Client: What is the target, and where is the site?

Consultant: It is a TubC N-terminal docking domain-containing protein from Chloroflexota. The modelled site is a helical surface and an adjoining loop. All structures and outcomes here are computed predictions, not measurements.

Client: The target sequence is: MFTNNESKAILKLLISQGISLKLHNEIPVIYSKKKVDPELLRIAKKYREGIARILIDEKKSVYKKYKIAQNTEKKFYKIILEEKFNMKLQ

My starting antibody Fv is: VH: QVQLVQSGAEVKKPGASVKVSCKASGYTSTFNFYHWVRQAPGQGLEWMGRIFVLVGEIKYAPRLQDRVTMTRDTSTSTVYMELSSLRSEDTAVYYCARTDLPSDKGGPPKDYWGQGTTVTVSS VL: DVVMTQSPLSLPVTLGQPASISCKSSQSLLSSGGVNYLNWFQQRPGQSPRRLIYKASNRASGVPDRFSGSGSGTDFTLKISRVEAEDVGVYYCMQSLYEYYTFGQGTRLEIK

Predicted structure:
């Protein structure tokens, strides 16, 4: 199992390369406008569990903020939860 | 602007180990791969493995995985390749090569090659 | 392992004439994204290798336009439209799609 710092570094790398990551059924899903280098795909797969944990923690944090937020801020968090984390919110 | 300088030539006996260094100078990022490639006299190129400096993630060529060790020292911008249980067949020039990951704009890969290190294994 | 097979292994060429080198891969180098991860390297006598072509057909920075790459899947070709004296050396194809990179055995280009 890789350290949290290693998984964060890889996640930051993927974002810097124009790769978006979403969470679908607790599994990271890669979205990119560009064709992704095979080495980056293999590295992302290797760190998949660590990245999933980071994204799940982000989801929990955003959900807490959503629950107490109002007006424009609440709409902002709702979009994140629905688009990045595939949640179905009312 | 990036230069790779390798350690000097080595003469070894069979069964010994050799450790070759590859030091980068100039501006460097952490988004790069160092490859080790060797070439026996009169022979072709053989890929030995690579190390991803950001996290120290390594892949070795299957033929060599039991004898090769790659490490990095980020504080000195240096990577190392150690080959153990040397045989006469390991006599070769050993190259390090660095490939930088492109920016999000794309473009050609940026490659930098060291000058090569001759390792001679003889009884 | 992915085996890369070059032909010919020795290529004598008259100055100013074209040269063509074939590289065949035991497995397809066409990624799911439609990119061929096939590279061509040149090694001049006494020098470190340098990349000429990446992604099958793109010239690396500083490579003269007389060098061109083509092909897809398992069959690839490097062409030199007009061979110059400085082109003497050994040319290698290399696949970078799979986990372990592999070189072809090399093609020695000589002026006859």
């Amino acid at each position: 199992m890789f350290t949290n710092n290693e998984s964060k570094a890889i996640l930051k790398l993927l974002i810097s390369q124009g790769i978006s990551l979403k969470l679908h059924n607790e599994i990271p899903v890669i979205y990119s406008k560009k064709k992704v280098d095979p080495e980056l795909l293999r590295i992302a797969k290797k760190y998949r569990e660590g990245i999933a944990r980071i994204l799940i923690d982000e989801k929990k944090s955003v959900y807490k903020k959503y629950k107490i937020a109002q007006n424009t801020e609440k709409k902002f968090y709702k979009i994140i939860l629905e688009e990045k984390f595939n949640m179905k919110l009312q | 602007q990036v230069q790779l300088v390798q350690s000097g030539a080595e003469v070894k006996k069979p069964g010994a180990s050799v450790k070759v260094s590859c030091k980068a100078s100039g501006y460097t990022s952490t988004f790069n791969f160092y490859h080790w490639v060797r070439q026996a006299p009169g022979q072709g190129l053989e890929w030995m493995g690579r190390i991803f400096v950001l996290v120290g993630e390594i892949k070795y060529a299957p033929r060599l995985q039991d004898r090769v060790t790659m490490t990095r020292d980020t504080s000195t911008s240096t990577v190392y390749m150690e080959l153990s249980s040397l045989r006469s067949e390991d006599t070769a020039v050993y190259y390090c090569a660095r490939t930088d990951l492109p920016s999000d704009k794309g473009g050609p890969p940026k490659d930098y090659w060291g000058q090569g290190t001759t390792v001679t294994v003889s009884s | 392992d992915v085996v890369m097979t070059q032909s010919p292994l020795s290529l004598p060429v008259t100055l100013g004439q074209p040269a063509s080198i074939s590289c065949k891969s035991s497995q397809s180098l066409l990624s799911s994204g439609g990119v061929n991860y096939l590279n061509w390297f040149q090694q001049r006598p006494g020098q470190s290798p340098r990349r000429l072509i990446y992604k099958a057909s793109n010239r690396a920075s500083g490579v003269p336009d007389r060098f061109s790459g083509s092909g897809s899947g398992t069959d690839f070709t490097l062409k030199i439209s007009r061979v110059e004296a400085e082109d003497v050396g050994v040319y290698y194809c290399m696949q970078s799609l799979y986990e372990y990179y592999t070189f072809g055995q090399g093609t020695r280009l000589e002026i006859k």

Consultant: Numbering runs sequentially along each chain. Binder residues carry VH or VL; unlabelled residues are the target's. Each step edits the parent, the best design so far.

Client: VH Glu57 salt-bridges Lys46, and VH Pro102 has a backbone hydrogen bond to Gln17. Does VH Glu57Tyr with VH Pro102Gln enhance binding?

Consultant: No, it reduces predicted binding, and no reliable pose emerges. Losing the salt bridge may contribute.

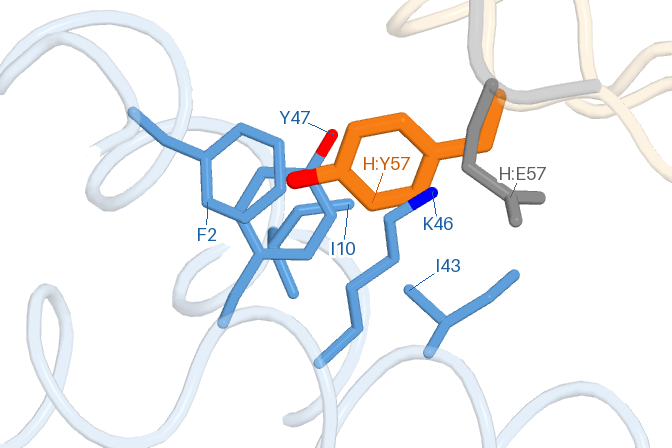
VH Glu57Tyr overlaid on the parent's pose near Lys46 and Tyr47, with the old side chain gray, the new orange and target residues blue. The close-ups each come from a single predicted structure, whose polar contacts are dashed; the text counts only contacts that most of the models share.

Client: VH Arg50 salt-bridges Glu39; VL Leu97 touches Pro38 and has a backbone hydrogen bond to Arg42. Do VH Arg50Asn and VL Leu97Ile improve complementarity?

Consultant: No, predicted binding worsens. The pose is uncertain, but neutral asparagine cannot preserve the charge pair, which may matter.

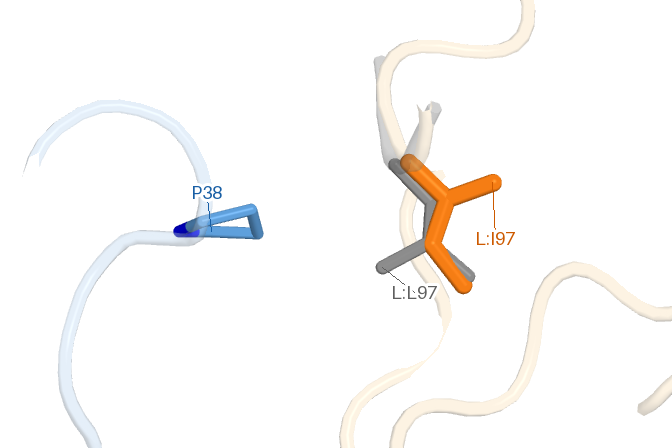
VL Leu97Ile overlaid on the parent's pose beside Pro38.

Client: VL Tyr101 lies against Glu39 and hydrogen-bonds to it. Does VL Tyr101Asn favour binding or disfavour it?

Consultant: Disfavours it, in the prediction. There is no dependable pose, though asparagine is plausibly too short to reach Glu39.

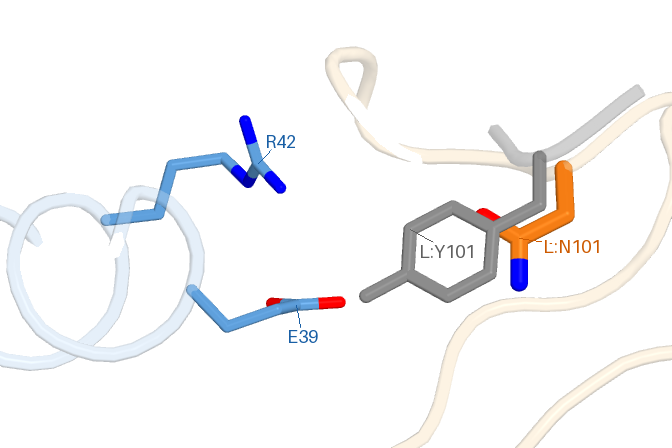
VL Tyr101Asn with Glu39 and Arg42.

Client: VH Gly106 grazes Lys34, and VL Glu99 rests against Arg42. Do VH Gly106Trp and VL Glu99Tyr make the association less stable?

Consultant: Yes, modelled association becomes less stable, with placement unclear. Added bulk or lost charge near Arg42 could be responsible.

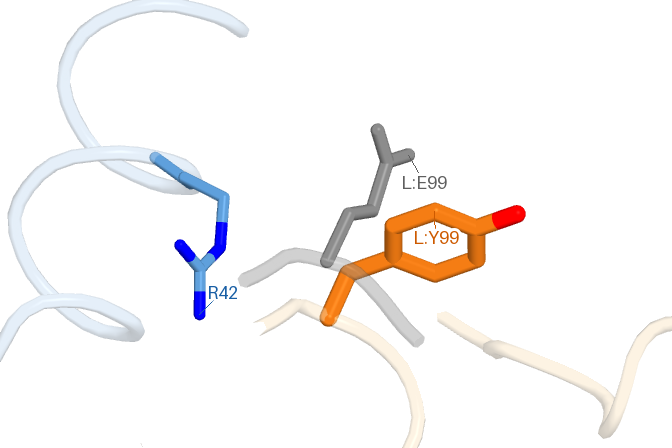
VL Glu99Tyr beside Arg42.

Client: VL Tyr37 touches Pro38. With VL Tyr37Asn, plus VL Glu99Asp at the Arg42 contact, does the variant bind more tightly than the parent?

Consultant: No, less tightly by prediction, and its pose is unresolved. Both side chains shorten and may lose their reach.

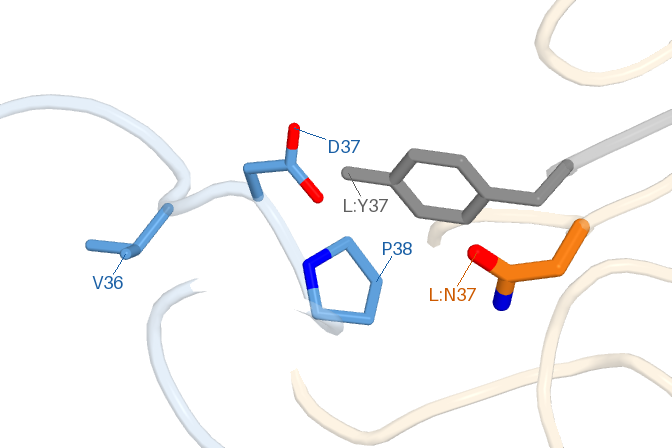
VL Tyr37Asn with Val36, Asp37 and Pro38.

Client: VH Phe31 contacts Leu13. Does VH Phe31Tyr, with VH Arg50Lys at the Glu39 bridge, enhance binding?

Consultant: No, it reduces predicted binding. Both edits are conservative, and without a trustworthy pose the cause stays open.

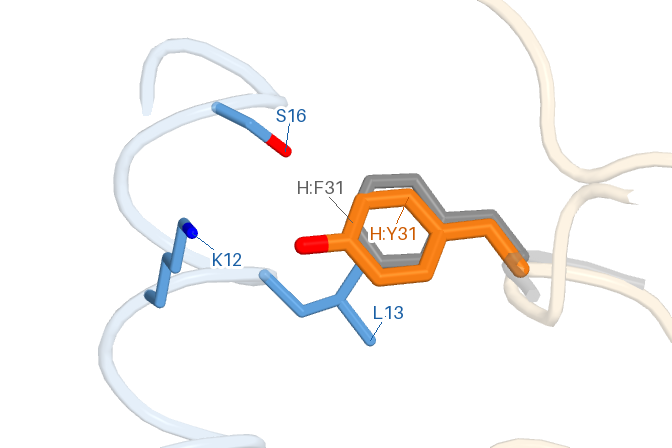
VH Phe31Tyr with Lys12, Leu13 and Ser16.

Client: Does VL Tyr37Trp alone, at the Pro38 contact, improve complementarity?

Consultant: Yes, predicted binding improves, and this becomes the parent. Tryptophan touches both Asp37 and Pro38, although VH Leu101 leaves Leu13. The larger ring probably covers the junction of loop and helix better.

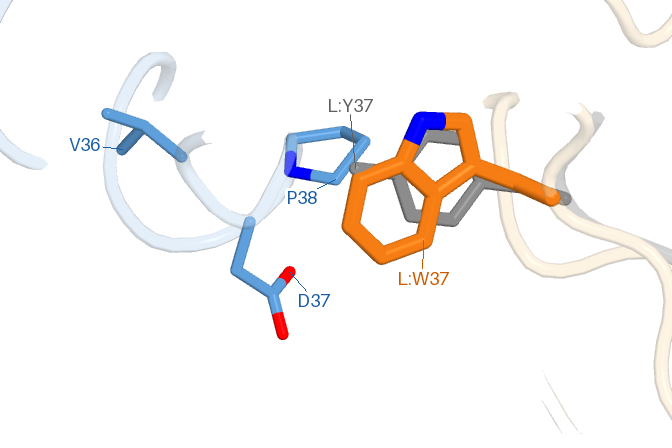
VL Tyr37Trp with Val36, Asp37 and Pro38.

Client: VL Glu99 now only grazes Arg42. Does VL Glu99Tyr by itself favour binding or disfavour it?

Consultant: Disfavours it, the model suggests, leaving no clear pose. Glutamate may attract Arg42 even with little direct contact.

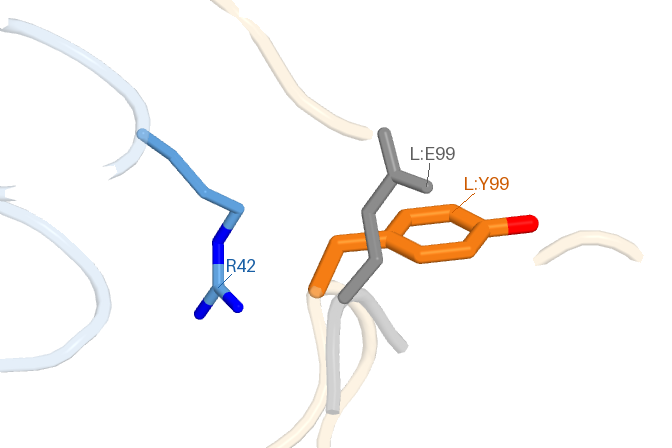
VL Glu99Tyr beside Arg42.

Client: Do VH Phe31Met, at the Leu13 contact, and VH Arg50Lys, at the Glu39 bridge, make the association less stable?

Consultant: Yes, predicted association becomes far less stable, with no settled pose. Both variants carrying this lysine suffer, hinting that Glu39 prefers arginine's forked group, but neither isolates the edit.

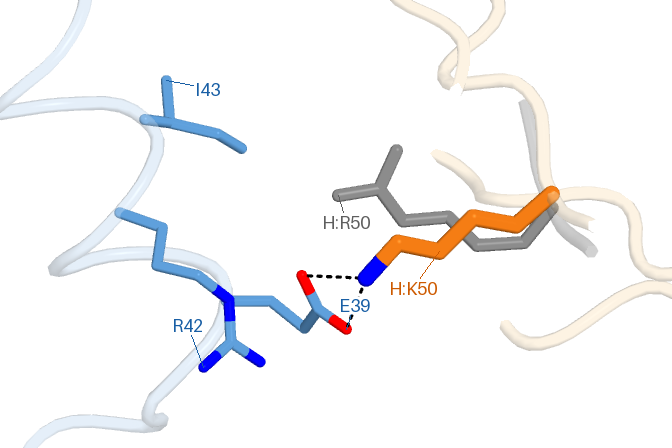
VH Arg50Lys with Glu39, Arg42 and Ile43.

Client: In this parent, VH Glu57 salt-bridges Lys46 and VH Asp104 salt-bridges Lys34. Do VH Glu57Asp and VH Asp104Ser give tighter binding?

Consultant: Yes, predicted binding is tighter, and both carry forward. Aspartate keeps the Lys46 bridge, while serine has a backbone hydrogen bond to Lys34. The shorter acid may fit better, though either edit could be responsible.

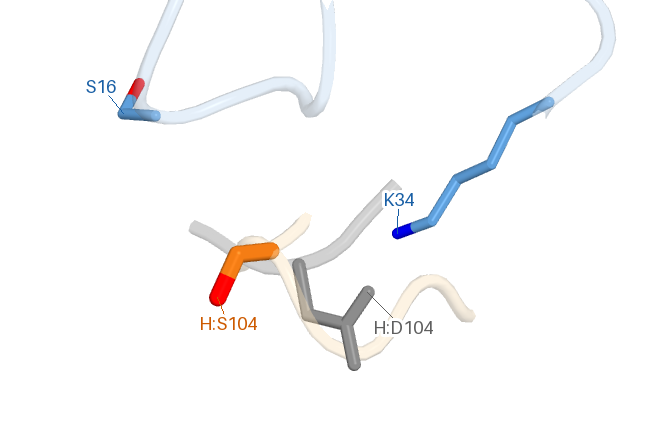
VH Asp104Ser with Ser16 and Lys34.

Client: VH Phe31 still contacts Leu13; VH Ile58 has no lasting target contact. Do VH Phe31Asp and VH Ile58Thr enhance binding?

Consultant: Yes, they enhance predicted binding and join the parent. Aspartate only brushes Leu13, and VL Trp37 gains Lys35. However, VH Ser104 loses its Lys34 bond and VL Tyr101 leaves Glu39, so the contacts do not readily explain the gain.

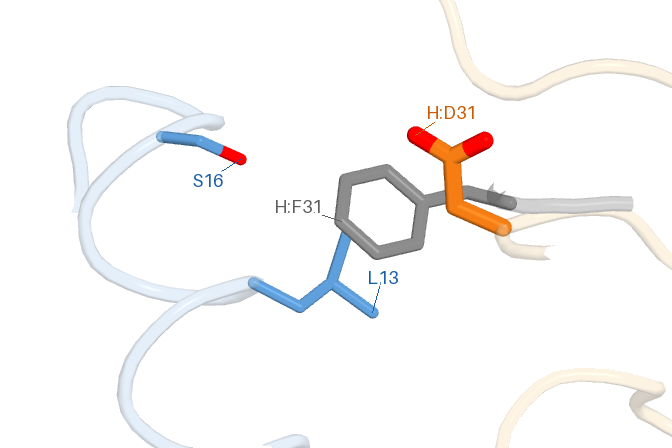
VH Phe31Asp with Leu13 and Ser16.

Client: VH Leu54 touches Ala9 and Leu13; VH Lys59 salt-bridges Glu39 near the like-charged Arg42. Do VH Leu54Asn and VH Lys59Arg improve complementarity?

Consultant: No, predicted binding is essentially unchanged, so the parent stays. Asparagine skims Ala9 and Ile10, and arginine behaves like lysine. New contacts may offset the lost packing: VH Asp31 with Leu13, VH Asp57 with Tyr47, and VH Ser104 with Lys34.

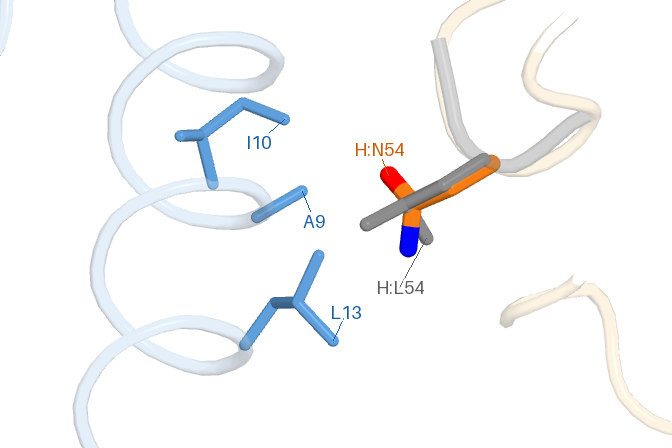
VH Leu54Asn with Ala9, Ile10 and Leu13.

Client: VL Trp37 spans Lys35 through Pro38. Does VL Trp37Pro favour binding or disfavour it?

Consultant: Disfavours it, by prediction. Proline makes no lasting contact, VL Leu97 leaves Pro38, and VL Tyr98 loses its Arg42 bond. Hydrogen bonds to Lys34 and Glu39 return, but apparently cannot replace the broad ring.

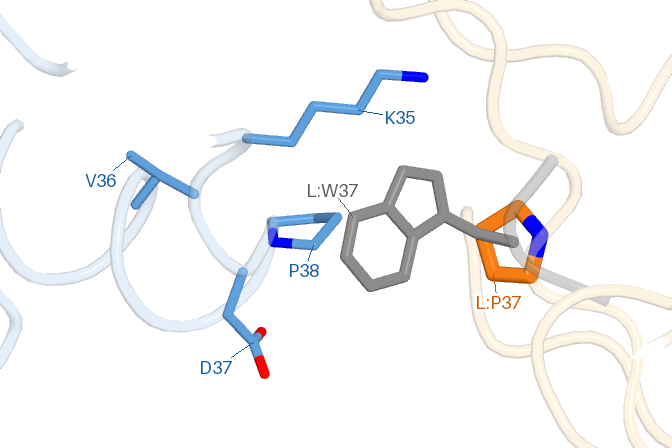
VL Trp37Pro with Lys35 through Pro38.

Client: VH Asp31 brushes Leu13, and VL Tyr98 has a backbone hydrogen bond to Arg42. Do VH Asp31Leu and VL Tyr98Asn make the association less stable?

Consultant: Yes, computed stability falls. Leucine merely grazes Leu13, as asparagine does Arg42. VL Trp37 loses Lys35, although backbone bonds form to Lys34 and Lys35. The lost Arg42 bond may contribute.

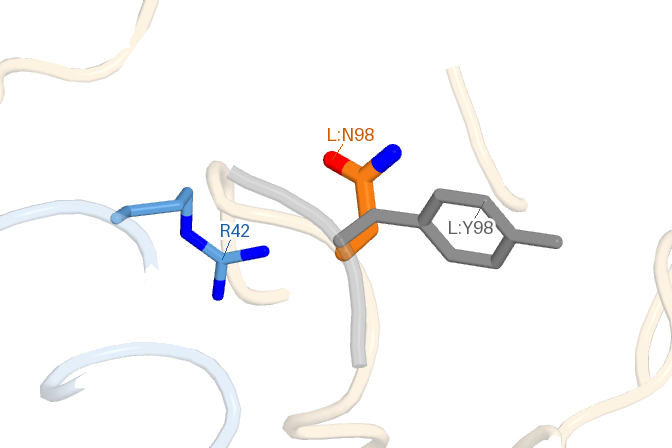
VL Tyr98Asn beside Arg42.

Client: VH Phe52 contacts Ile10, Leu13 and Ile43; VL Gly33 has no steady partner. With VH Phe52Leu and VL Gly33Glu, does the variant bind more tightly?

Consultant: Yes, more tightly by prediction, making it the parent. Leucine keeps only Leu13, while glutamate lies against Lys35. VH Asp31 gains Leu13, VH Phe33 gains Leu40, and VH Leu54 gains Ile10. Closer seating of these neighbours or attraction to Lys35 could explain it.

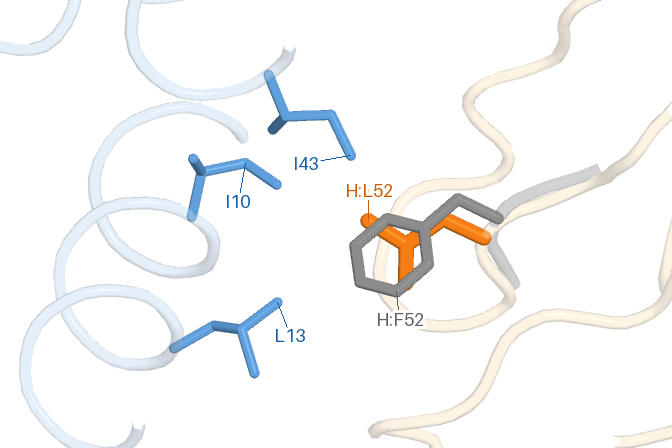
VH Phe52Leu with Ile10, Leu13 and Ile43.

Client: VH Leu54 now covers Ala9, Ile10 and Leu13, and VL Glu33 meets Lys35. Do VH Leu54Ile and VL Glu33Asp enhance binding?

Consultant: No, predicted binding is about the same, and neither is kept. Isoleucine retains only Ala9, and aspartate keeps Lys35. Both positions seem to tolerate some variation.

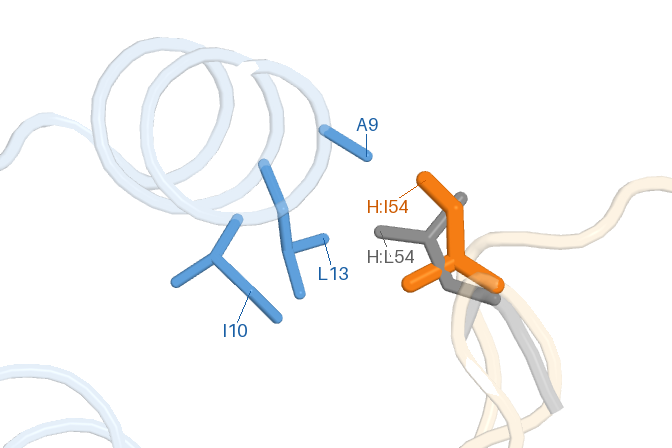
VH Leu54Ile with Ala9, Ile10 and Leu13.

Client: VH Asp31 touches Leu13, and VH Pro102 keeps its backbone bond to Gln17. Do VH Asp31Tyr and VH Pro102Ser improve complementarity?

Consultant: No, predicted binding worsens greatly, and the pose changes. Tyrosine contacts Leu13, Glu39, Leu40 and Ile43 and hydrogen-bonds to Asp37; serine touches and hydrogen-bonds to Glu39. Added bulk or a looser loop may encourage a poorer arrangement despite these contacts.

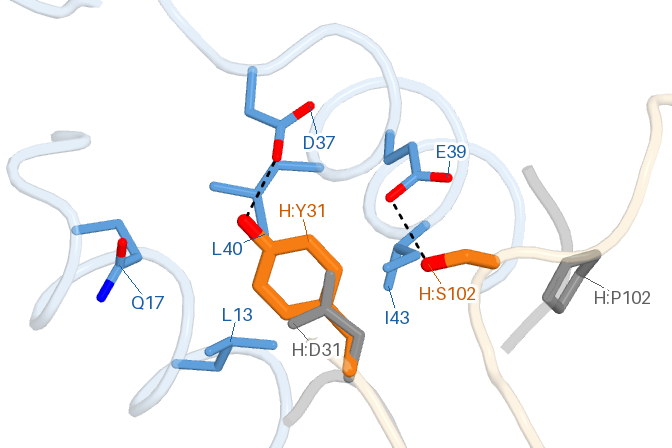
VH Asp31Tyr and VH Pro102Ser near Leu13, Gln17, Asp37 and Glu39, with the parent overlaid on the new pose.

Client: VH Asp57 lies against Lys46 and Tyr47, with a salt bridge and hydrogen bond respectively. Does VH Asp57Gln, with VH Leu54Val at the Ala9, Ile10 and Leu13 patch, favour binding or disfavour it?

Consultant: Strongly disfavours it, in the prediction. Both new residues only skim their partners. Contacts with Leu40 and Arg42 are lost, despite gains at Ile43, Lys34 and Val36. Since other replacements of VH Leu54 appear tolerated, losing the acid is the likelier cause.

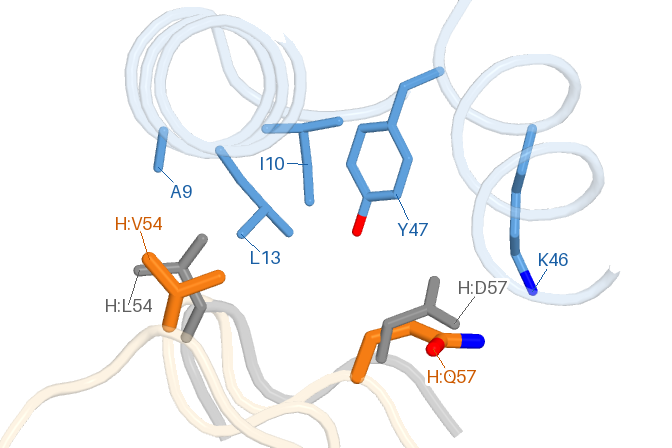
VH Leu54Val and VH Asp57Gln with Ala9, Ile10, Leu13, Lys46 and Tyr47.

Client: Which design ranks best overall?

Consultant: The one with VH Phe31Asp, VH Phe52Leu, VH Glu57Asp, VH Ile58Thr, VH Asp104Ser, VL Gly33Glu and VL Tyr37Trp. Its predicted binding is far better than the start's, with moderate confidence in the interface.

Its sequence is: VH: QVQLVQSGAEVKKPGASVKVSCKASGYTSTDNFYHWVRQAPGQGLEWMGRILVLVGDTKYAPRLQDRVTMTRDTSTSTVYMELSSLRSEDTAVYYCARTDLPSSKGGPPKDYWGQGTTVTVSS VL: DVVMTQSPLSLPVTLGQPASISCKSSQSLLSSEGVNWLNWFQQRPGQSPRRLIYKASNRASGVPDRFSGSGSGTDFTLKISRVEAEDVGVYYCMQSLYEYYTFGQGTRLEIK

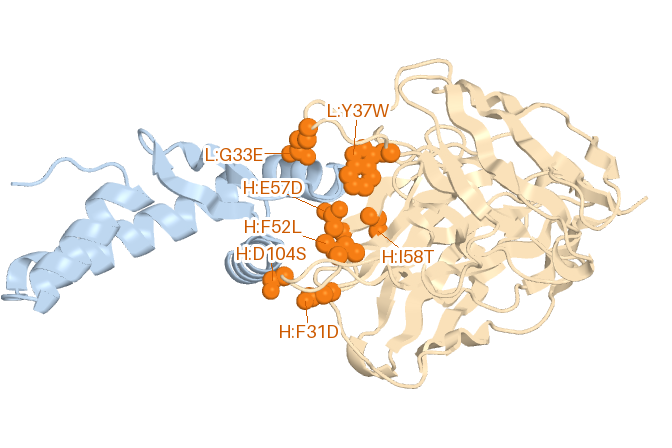
The final complex, with the target pale blue, the binder pale orange and side chains differing from the start as orange spheres.

Client: What does this target want from a binder?

Consultant: The predictions favour hydrophobic packing bordered by complementary charges. VH Phe33, VH Leu52, VH Leu54, VH Val55 and VH Leu101 cover the patch around Ile10, Leu13, Leu40 and Ile43. A broad aromatic at VL 37 suits Val36 through Pro38, and tryptophan there is the only gain traced to a single edit.

They also favour an acid at VH 57 for Lys46, arginine at VH 50 for Glu39, and an acid at VL 33 beside Lys35, although that evidence comes from paired edits. Keep VL Tyr98 and VL Glu99 near Arg42, VH Pro102 at Gln17, and VL Tyr101. Avoid small residues at VL 37, neutral ones at VH 50 or VH 57, and tyrosine at VH 31 or VL 99.